Researcher: The target is a PIN domain-containing protein from Nostocales: MPSALLDACVLFPMYLRDTLLSTAEAGLYVPYWSQNILDEAMSNLILKGKVSVEQAQNLQQTLKAAFPEAMVTVLAELEAVMTNNPKDRHVLAAAVMAKASIIVTHNLTDFDANALTPWEIKAF

The starting minibinder has 70 residues: QEDEKEEIISSFKIALKFLKALSEEEDEEVVYEFLAMVLKQFENMMKNKGFSDDDIEDLRKIAREFFDDD

Here is the predicted structure of the unmutated complex.
Amino acid sequence: MPSALLDACVLFPMYLRDTLLSTAEAGLYVPYWSQNILDEAMSNLILKGKVSVEQAQNLQQTLKAAFPEAMVTVLAELEAVMTNNPKDRHVLAAAVMAKASIIVTHNLTDFDANALTPWEIKAF
Amino acid sequence: QEDEKEEIISSFKIALKFLKALSEEEDEEVVYEFLAMVLKQFENMMKNKGFSDDDIEDLRKIAREFFDDD
């Protein structure tokens, strides 16, 4: 069962988030995220007027409760050696920490092949 | 409503790409089972939002094109 790191941009849209988590719950793959990824997703939901601050807090707690093993801690020294787009290095580092072979993201251009190949990770 | 349709279709396409990536590492029957689940989930989402049968058929077209790739 493959492991996939979910980027903030695929957790932000409700339809995509629900589908990715439903398929994970059904056993298709094992999802991972970092706290920074969750913070970005919740901040974007609040900024775009999709949820209140309270609703974002409730959503985050629901995700953590439903997937208690999904959280990874990202080491700053690992993030510092990533070579993809600087703003998304924390995402690639999180995937390495999780030993995930897949990153699910809407921003494929931020995860160039040269940056991913050393870690044997593919972005989709 | 048109902006919402585009968001749903975009999300569906990303979900299909993810399933295709997994099909290279999973049993083909398992992937088809999840494809059916994802399609039904998105069809229900469109129905609940009041989209027409023609709009819902667009999802089926997209899924068929994914299935018919070489």

Where does it sit?

Modeller: Its first two helices cover the target's helical residues Y15, L16, T19 and T23, and reach strand residues I102, V104 and F124. All structures and outcomes here are computed, with no binding measured.

Researcher: What do the binder swaps A21L and M37T do?

Modeller: Predicted binding is about the same, so the starting design remains the parent sequence, on which further swaps are made. L21 adds target I102 to its F124 contact, while T37 loses methionine's contacts with target S22, T23 and A26.

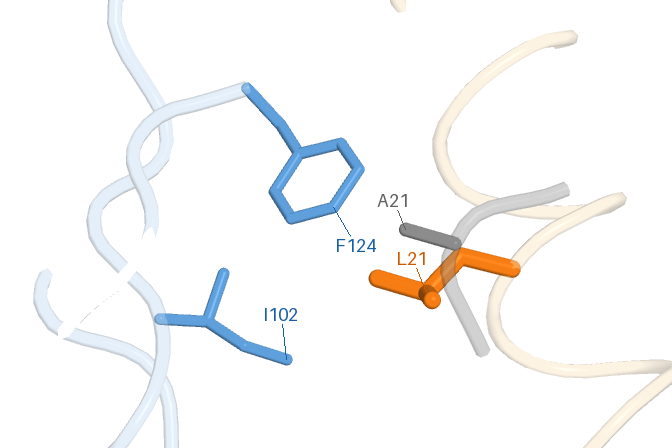
A21L is shown near target I102 and F124, with the old side chain gray, the new orange and target residues blue. The close-ups each come from a single predicted structure, whose polar contacts are dashed; a bond that most other predictions lack is treated as absent in the text.

Researcher: And S11D with I14L, in helix 1?

Modeller: This design is predicted to bind more tightly and becomes the parent sequence. D11 keeps target L16, adds P13 and hydrogen-bonds to H106, a suitable partner for a carboxylate. L14 adds target V10 to L16 and H106. Either swap could be responsible.

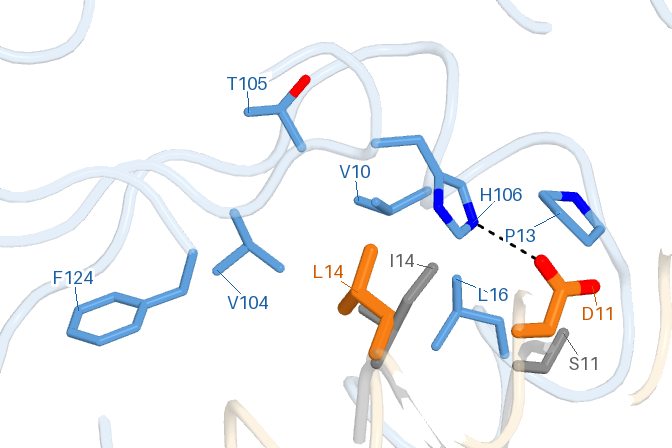
S11D and I14L are shown with target V10, P13, L16 and H106.

Researcher: What about D11L and E26A?

Modeller: The design is predicted to bind far worse. It cannot be placed reliably, so its contacts are unknown. Leucine cannot make D11's hydrogen bond to target H106, and alanine shortens a loop side chain that meets target L28.

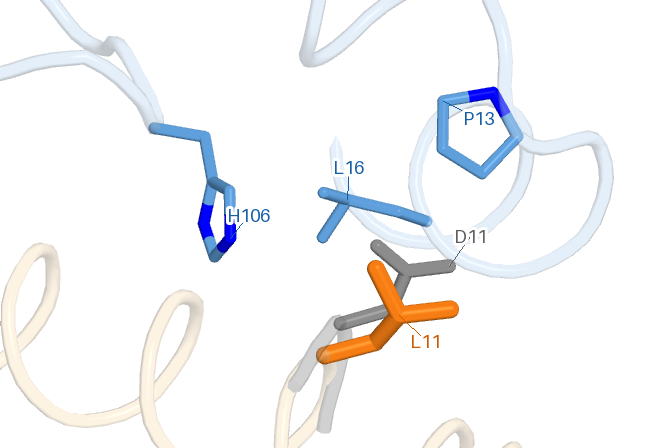
D11L is shown with target P13, L16 and H106.

Researcher: How do E25W and F34Q fare?

Modeller: Together they are predicted to bind much more tightly, and both enter the parent sequence. Where E25 only grazes target P2, tryptophan lies against P2 and I102. In helix 2, Q34 gives up target A26, keeps L28 and hydrogen-bonds to S22 and T23, whose hydroxyls plausibly suit an amide. The two contributions cannot be separated.

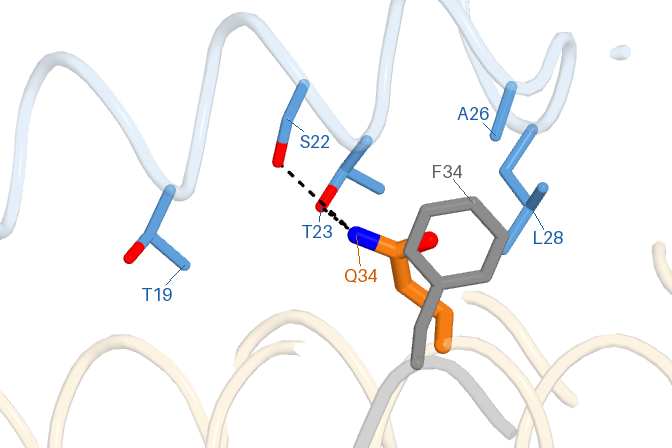
F34Q is shown with target S22, T23, A26 and L28.

Researcher: And M45K with K49R?

Modeller: Predicted binding hardly moves, and neither is kept. K45 retains methionine's packing against target Y15, adding a backbone hydrogen bond there and a salt bridge to D18. However, binder Q41 loses its bond to target T19. Binder position 49 still only brushes target Y15.

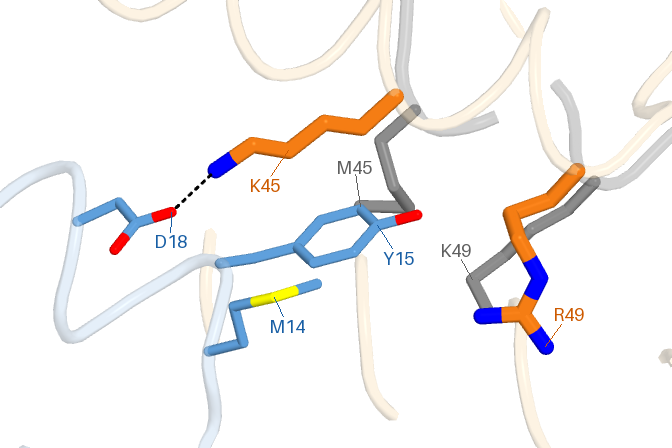
M45K and K49R are shown with target Y15 and D18.

Researcher: What of S10T and K49Y?

Modeller: This design is predicted to bind about as well, so the parent sequence stands. Threonine, like serine, scarcely reaches target H106, and Y49 loses lysine's marginal contact with target Y15.

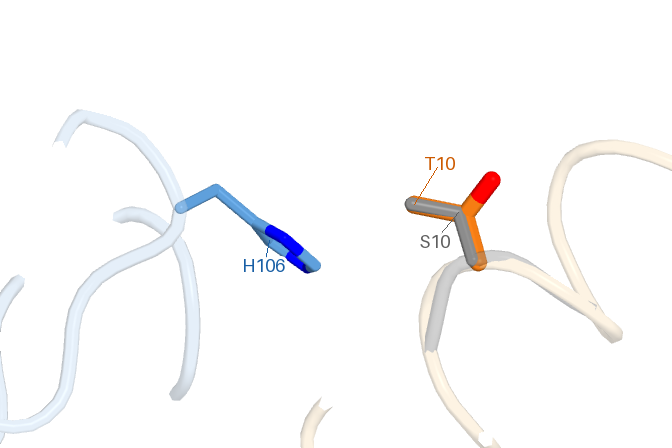
S10T is shown with target H106.

Researcher: What happens with F18L and L22K?

Modeller: Predicted binding is far weaker, with no dependable arrangement of the complex. In the parent sequence, F18 fills a hydrophobic pocket of target A4, L20, Y29, I102 and V104, while L22 covers target L28 and Y29. Shrinking one and charging the other probably disrupts this patch.

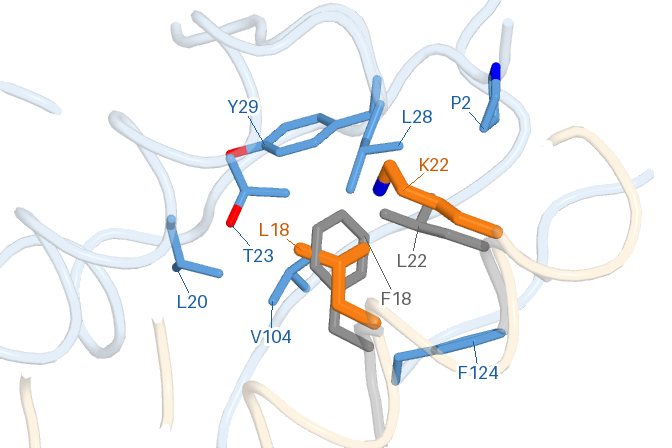
F18L and L22K are shown with target L20, L28, Y29 and V104.

Researcher: How does W25M with F42L compare?

Modeller: Predicted binding is essentially unchanged, and neither swap is kept. M25 covers target P2 and I102 as tryptophan does, suggesting that another hydrophobic side chain can serve. L42 rests against target Y15, which F42 only skims.

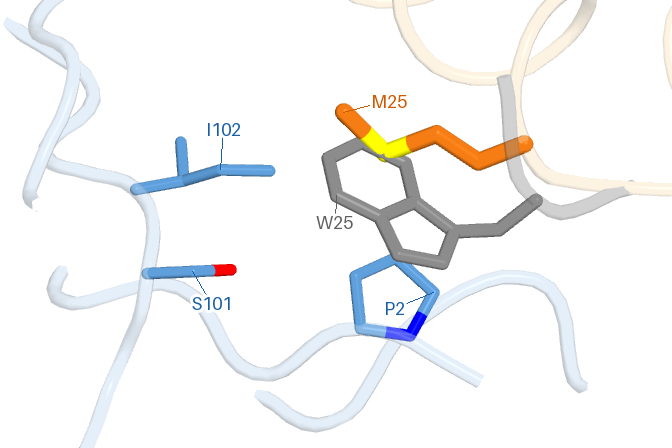
W25M is shown with target P2, S101 and I102.

Researcher: And F18K with V31N?

Modeller: This design is predicted to bind much worse, so the parent sequence keeps F18 and V31. K18 retains only V104 of the target pocket, touching F124 and hydrogen-bonding to the T105 and F124 backbones instead. The binder shifts, and D11 loses its bond to target H106. N31 drops a faint contact with target L28. Charge seems ill suited to the pocket.

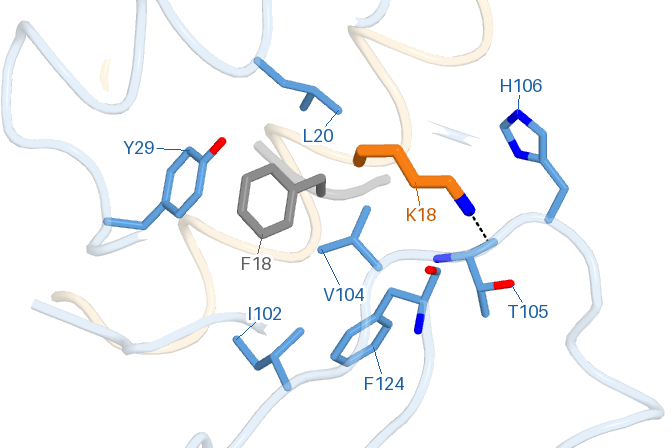
F18K is shown with target V104, T105 and F124.

Researcher: What about A15L, F18L and Q41L?

Modeller: That design is predicted to bind more weakly. L15 packs against target L16, T19 and L20, where alanine makes little contact. But L18 keeps only I102 and V104 of the target pocket, and L41 cannot make glutamine's hydrogen bond to target T19.

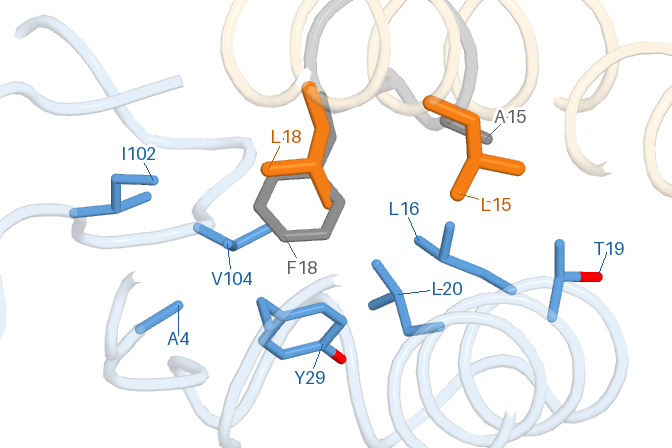
A15L and F18L are shown with target L16, T19, L20, I102 and V104.

Researcher: And F18V, L22D and Q34Y?

Modeller: Binding is predicted to be far worse. V18 misses target A4 and I102, D22 loses target Y29 and puts charge beside L28, and Y34 forfeits the hydrogen bonds to target S22 and T23. Any of these could contribute.

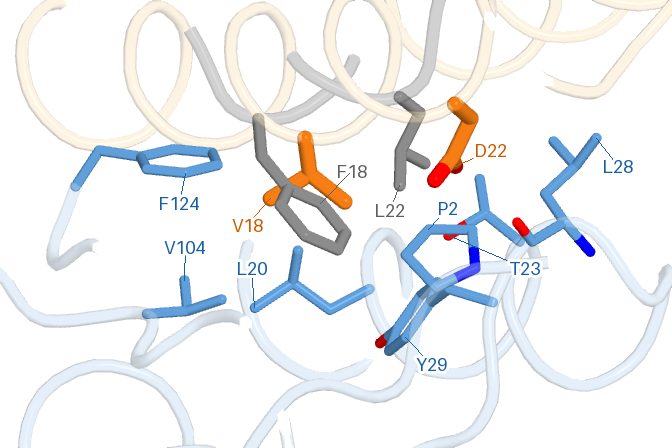
F18V and L22D are shown with target L20, L28, Y29 and V104.

Researcher: How about Q34D with F42L?

Modeller: This design is predicted to bind much more weakly. D34 touches only target L28, losing the bonds to S22 and T23, and L42 has no lasting contact. Since F42L is tolerated alongside W25M, aspartate is the likelier cause, perhaps being too short to reach the hydroxyls.

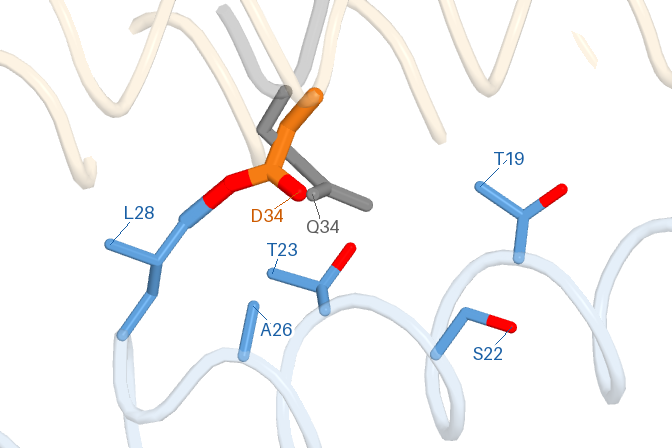
Q34D is shown with target S22, T23 and L28.

Researcher: What do Q41K, F42W and M45I do in helix 2?

Modeller: The design is predicted to bind better, and all three join the parent sequence. K41 trades a hydrogen bond to target T19 for a salt bridge with D18. Where F42 makes only glancing contact, W42 packs against target Y15 and L16 and hydrogen-bonds to T19, as its ring NH allows. I45 keeps target Y15. No swap earns the credit alone.

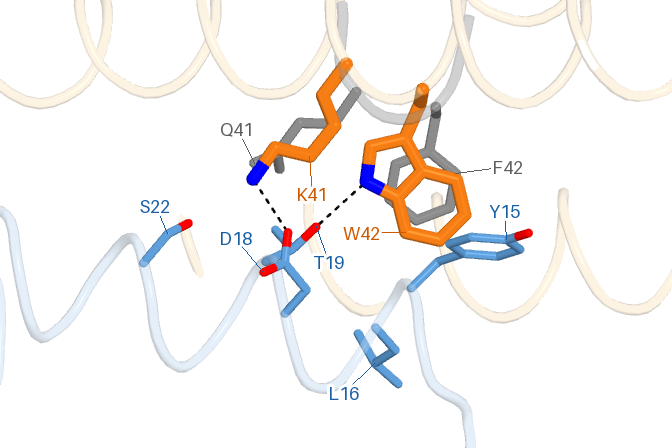
Q41K and F42W are shown with target Y15, L16, D18 and T19.

Researcher: And M37K with D53E?

Modeller: Predicted binding stays level, and neither is adopted. Neither position holds a contact with the target before or after.

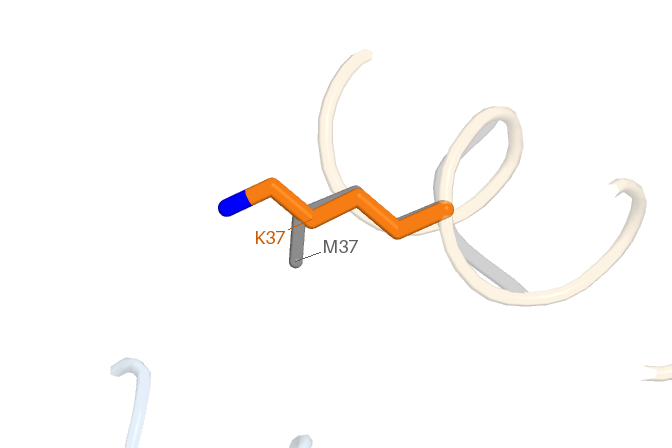
M37K is shown with no target residue close enough to draw.

Researcher: What about F18A, E26Y and Q34E?

Modeller: The combination is predicted to bind worse. Y26 adds target P2 and a hydrogen bond to the L28 backbone, and E34 preserves glutamine's contacts. A18, however, only grazes target L20, so the vacated pocket is the likely cost.

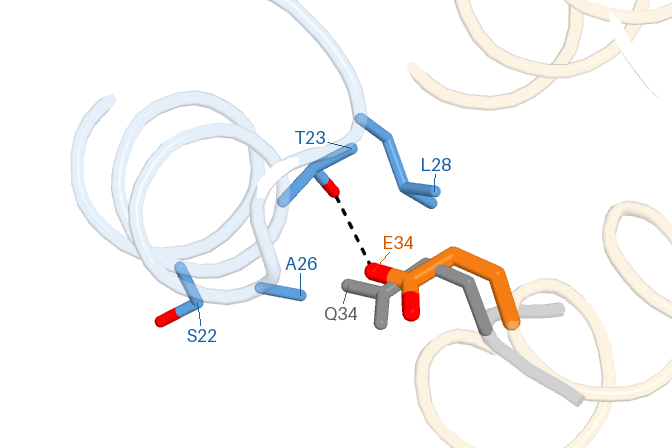
Q34E is shown with target S22, T23, A26 and L28.

Researcher: And Q34E with K47R?

Modeller: It is predicted to bind much as before, leaving the parent sequence unchanged. Like glutamine, E34 hydrogen-bonds to target T23 and touches L28, while binder position 47 stays off the interface. This suggests that reach matters more than charge at 34, and points away from Q34E in the previous design.

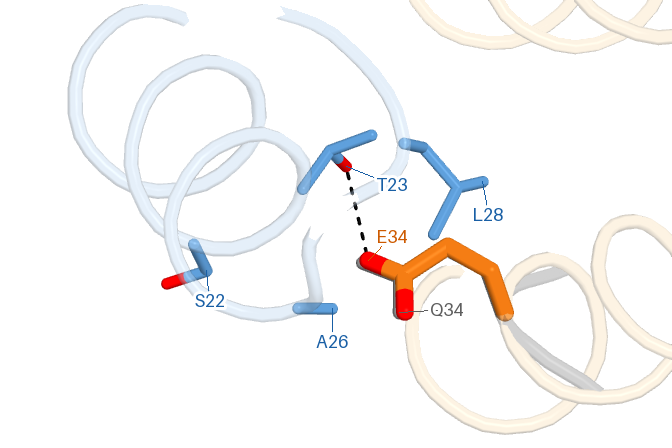
Q34E is shown beside target T23 and L28.

Researcher: How do L22T and E26W fare?

Modeller: Far weaker binding is predicted. T22 leaves target L28 and Y29 for P2, and binder F18 loses target A4 and I102. W26 gains target T23 and a bond to the L28 backbone, apparently too little to offset the disturbed packing.

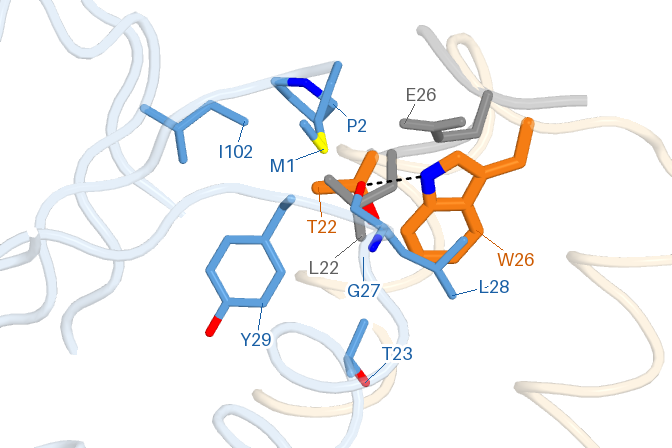
L22T and E26W are shown with target P2, T23, L28 and Y29.

Researcher: What about K5L, L14V and F18A?

Modeller: This design is predicted to bind far worse. V14 loses target V10, A18 keeps only target V104, and binder Q34 lets go of target T23. Binder position 5 makes no steady contact either way. Shrinking two neighbouring hydrophobic side chains probably leaves the site underfilled.

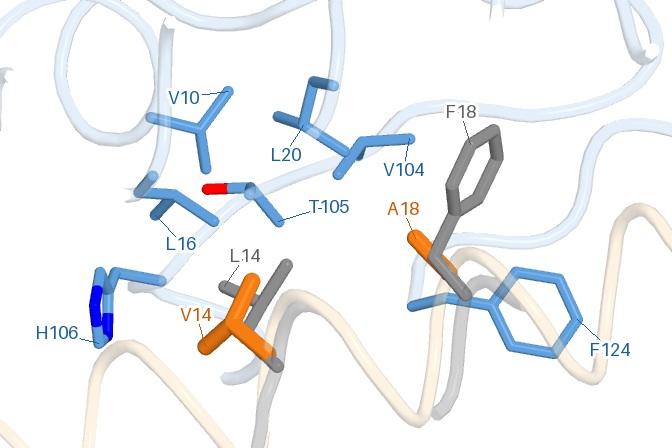
L14V and F18A are shown with target V10, L16, V104 and H106.

Researcher: Which design is best overall?

Modeller: The one carrying S11D, I14L, E25W, F34Q, Q41K, F42W and M45I. It is predicted to bind far more tightly than the start, with a confidently modelled interface.

Its sequence is: QEDEKEEIISDFKLALKFLKALSEWEDEEVVYEQLAMVLKKWENIMKNKGFSDDDIEDLRKIAREFFDDD

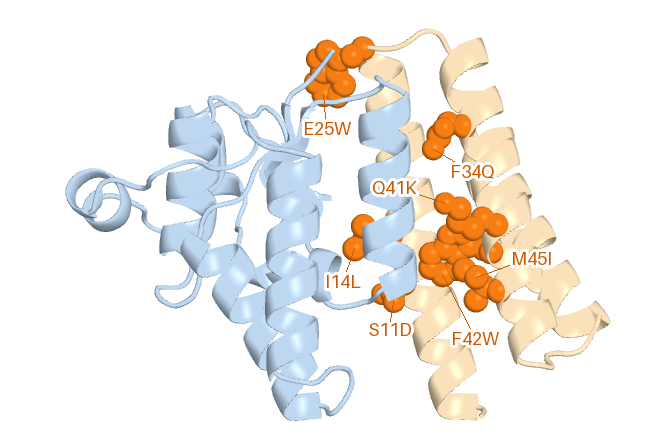
The final complex has the target pale blue, the binder pale orange and side chains that differ from the start as orange spheres.

Researcher: What does this target want from a binder?

Modeller: The predictions favor a hydrophobic face on helix 1: F18 in the pocket around target L20, Y29 and V104, flanked by binder L14 and L22, with tryptophan or methionine at 25 over target P2 and I102. Around it they favor matched polar partners: D11 for target H106, glutamine or glutamate at 34 for target T23, and K41 for target D18. Binder W42 both packs against target Y15 and bonds to T19.

Because the swaps come in groups, these preferences are inferences. Still, every design replacing binder F18 or L22 is predicted to bind worse, so the predictions argue against shrinking or charging either, and against losing the hydrogen bonds at binder positions 11 and 34.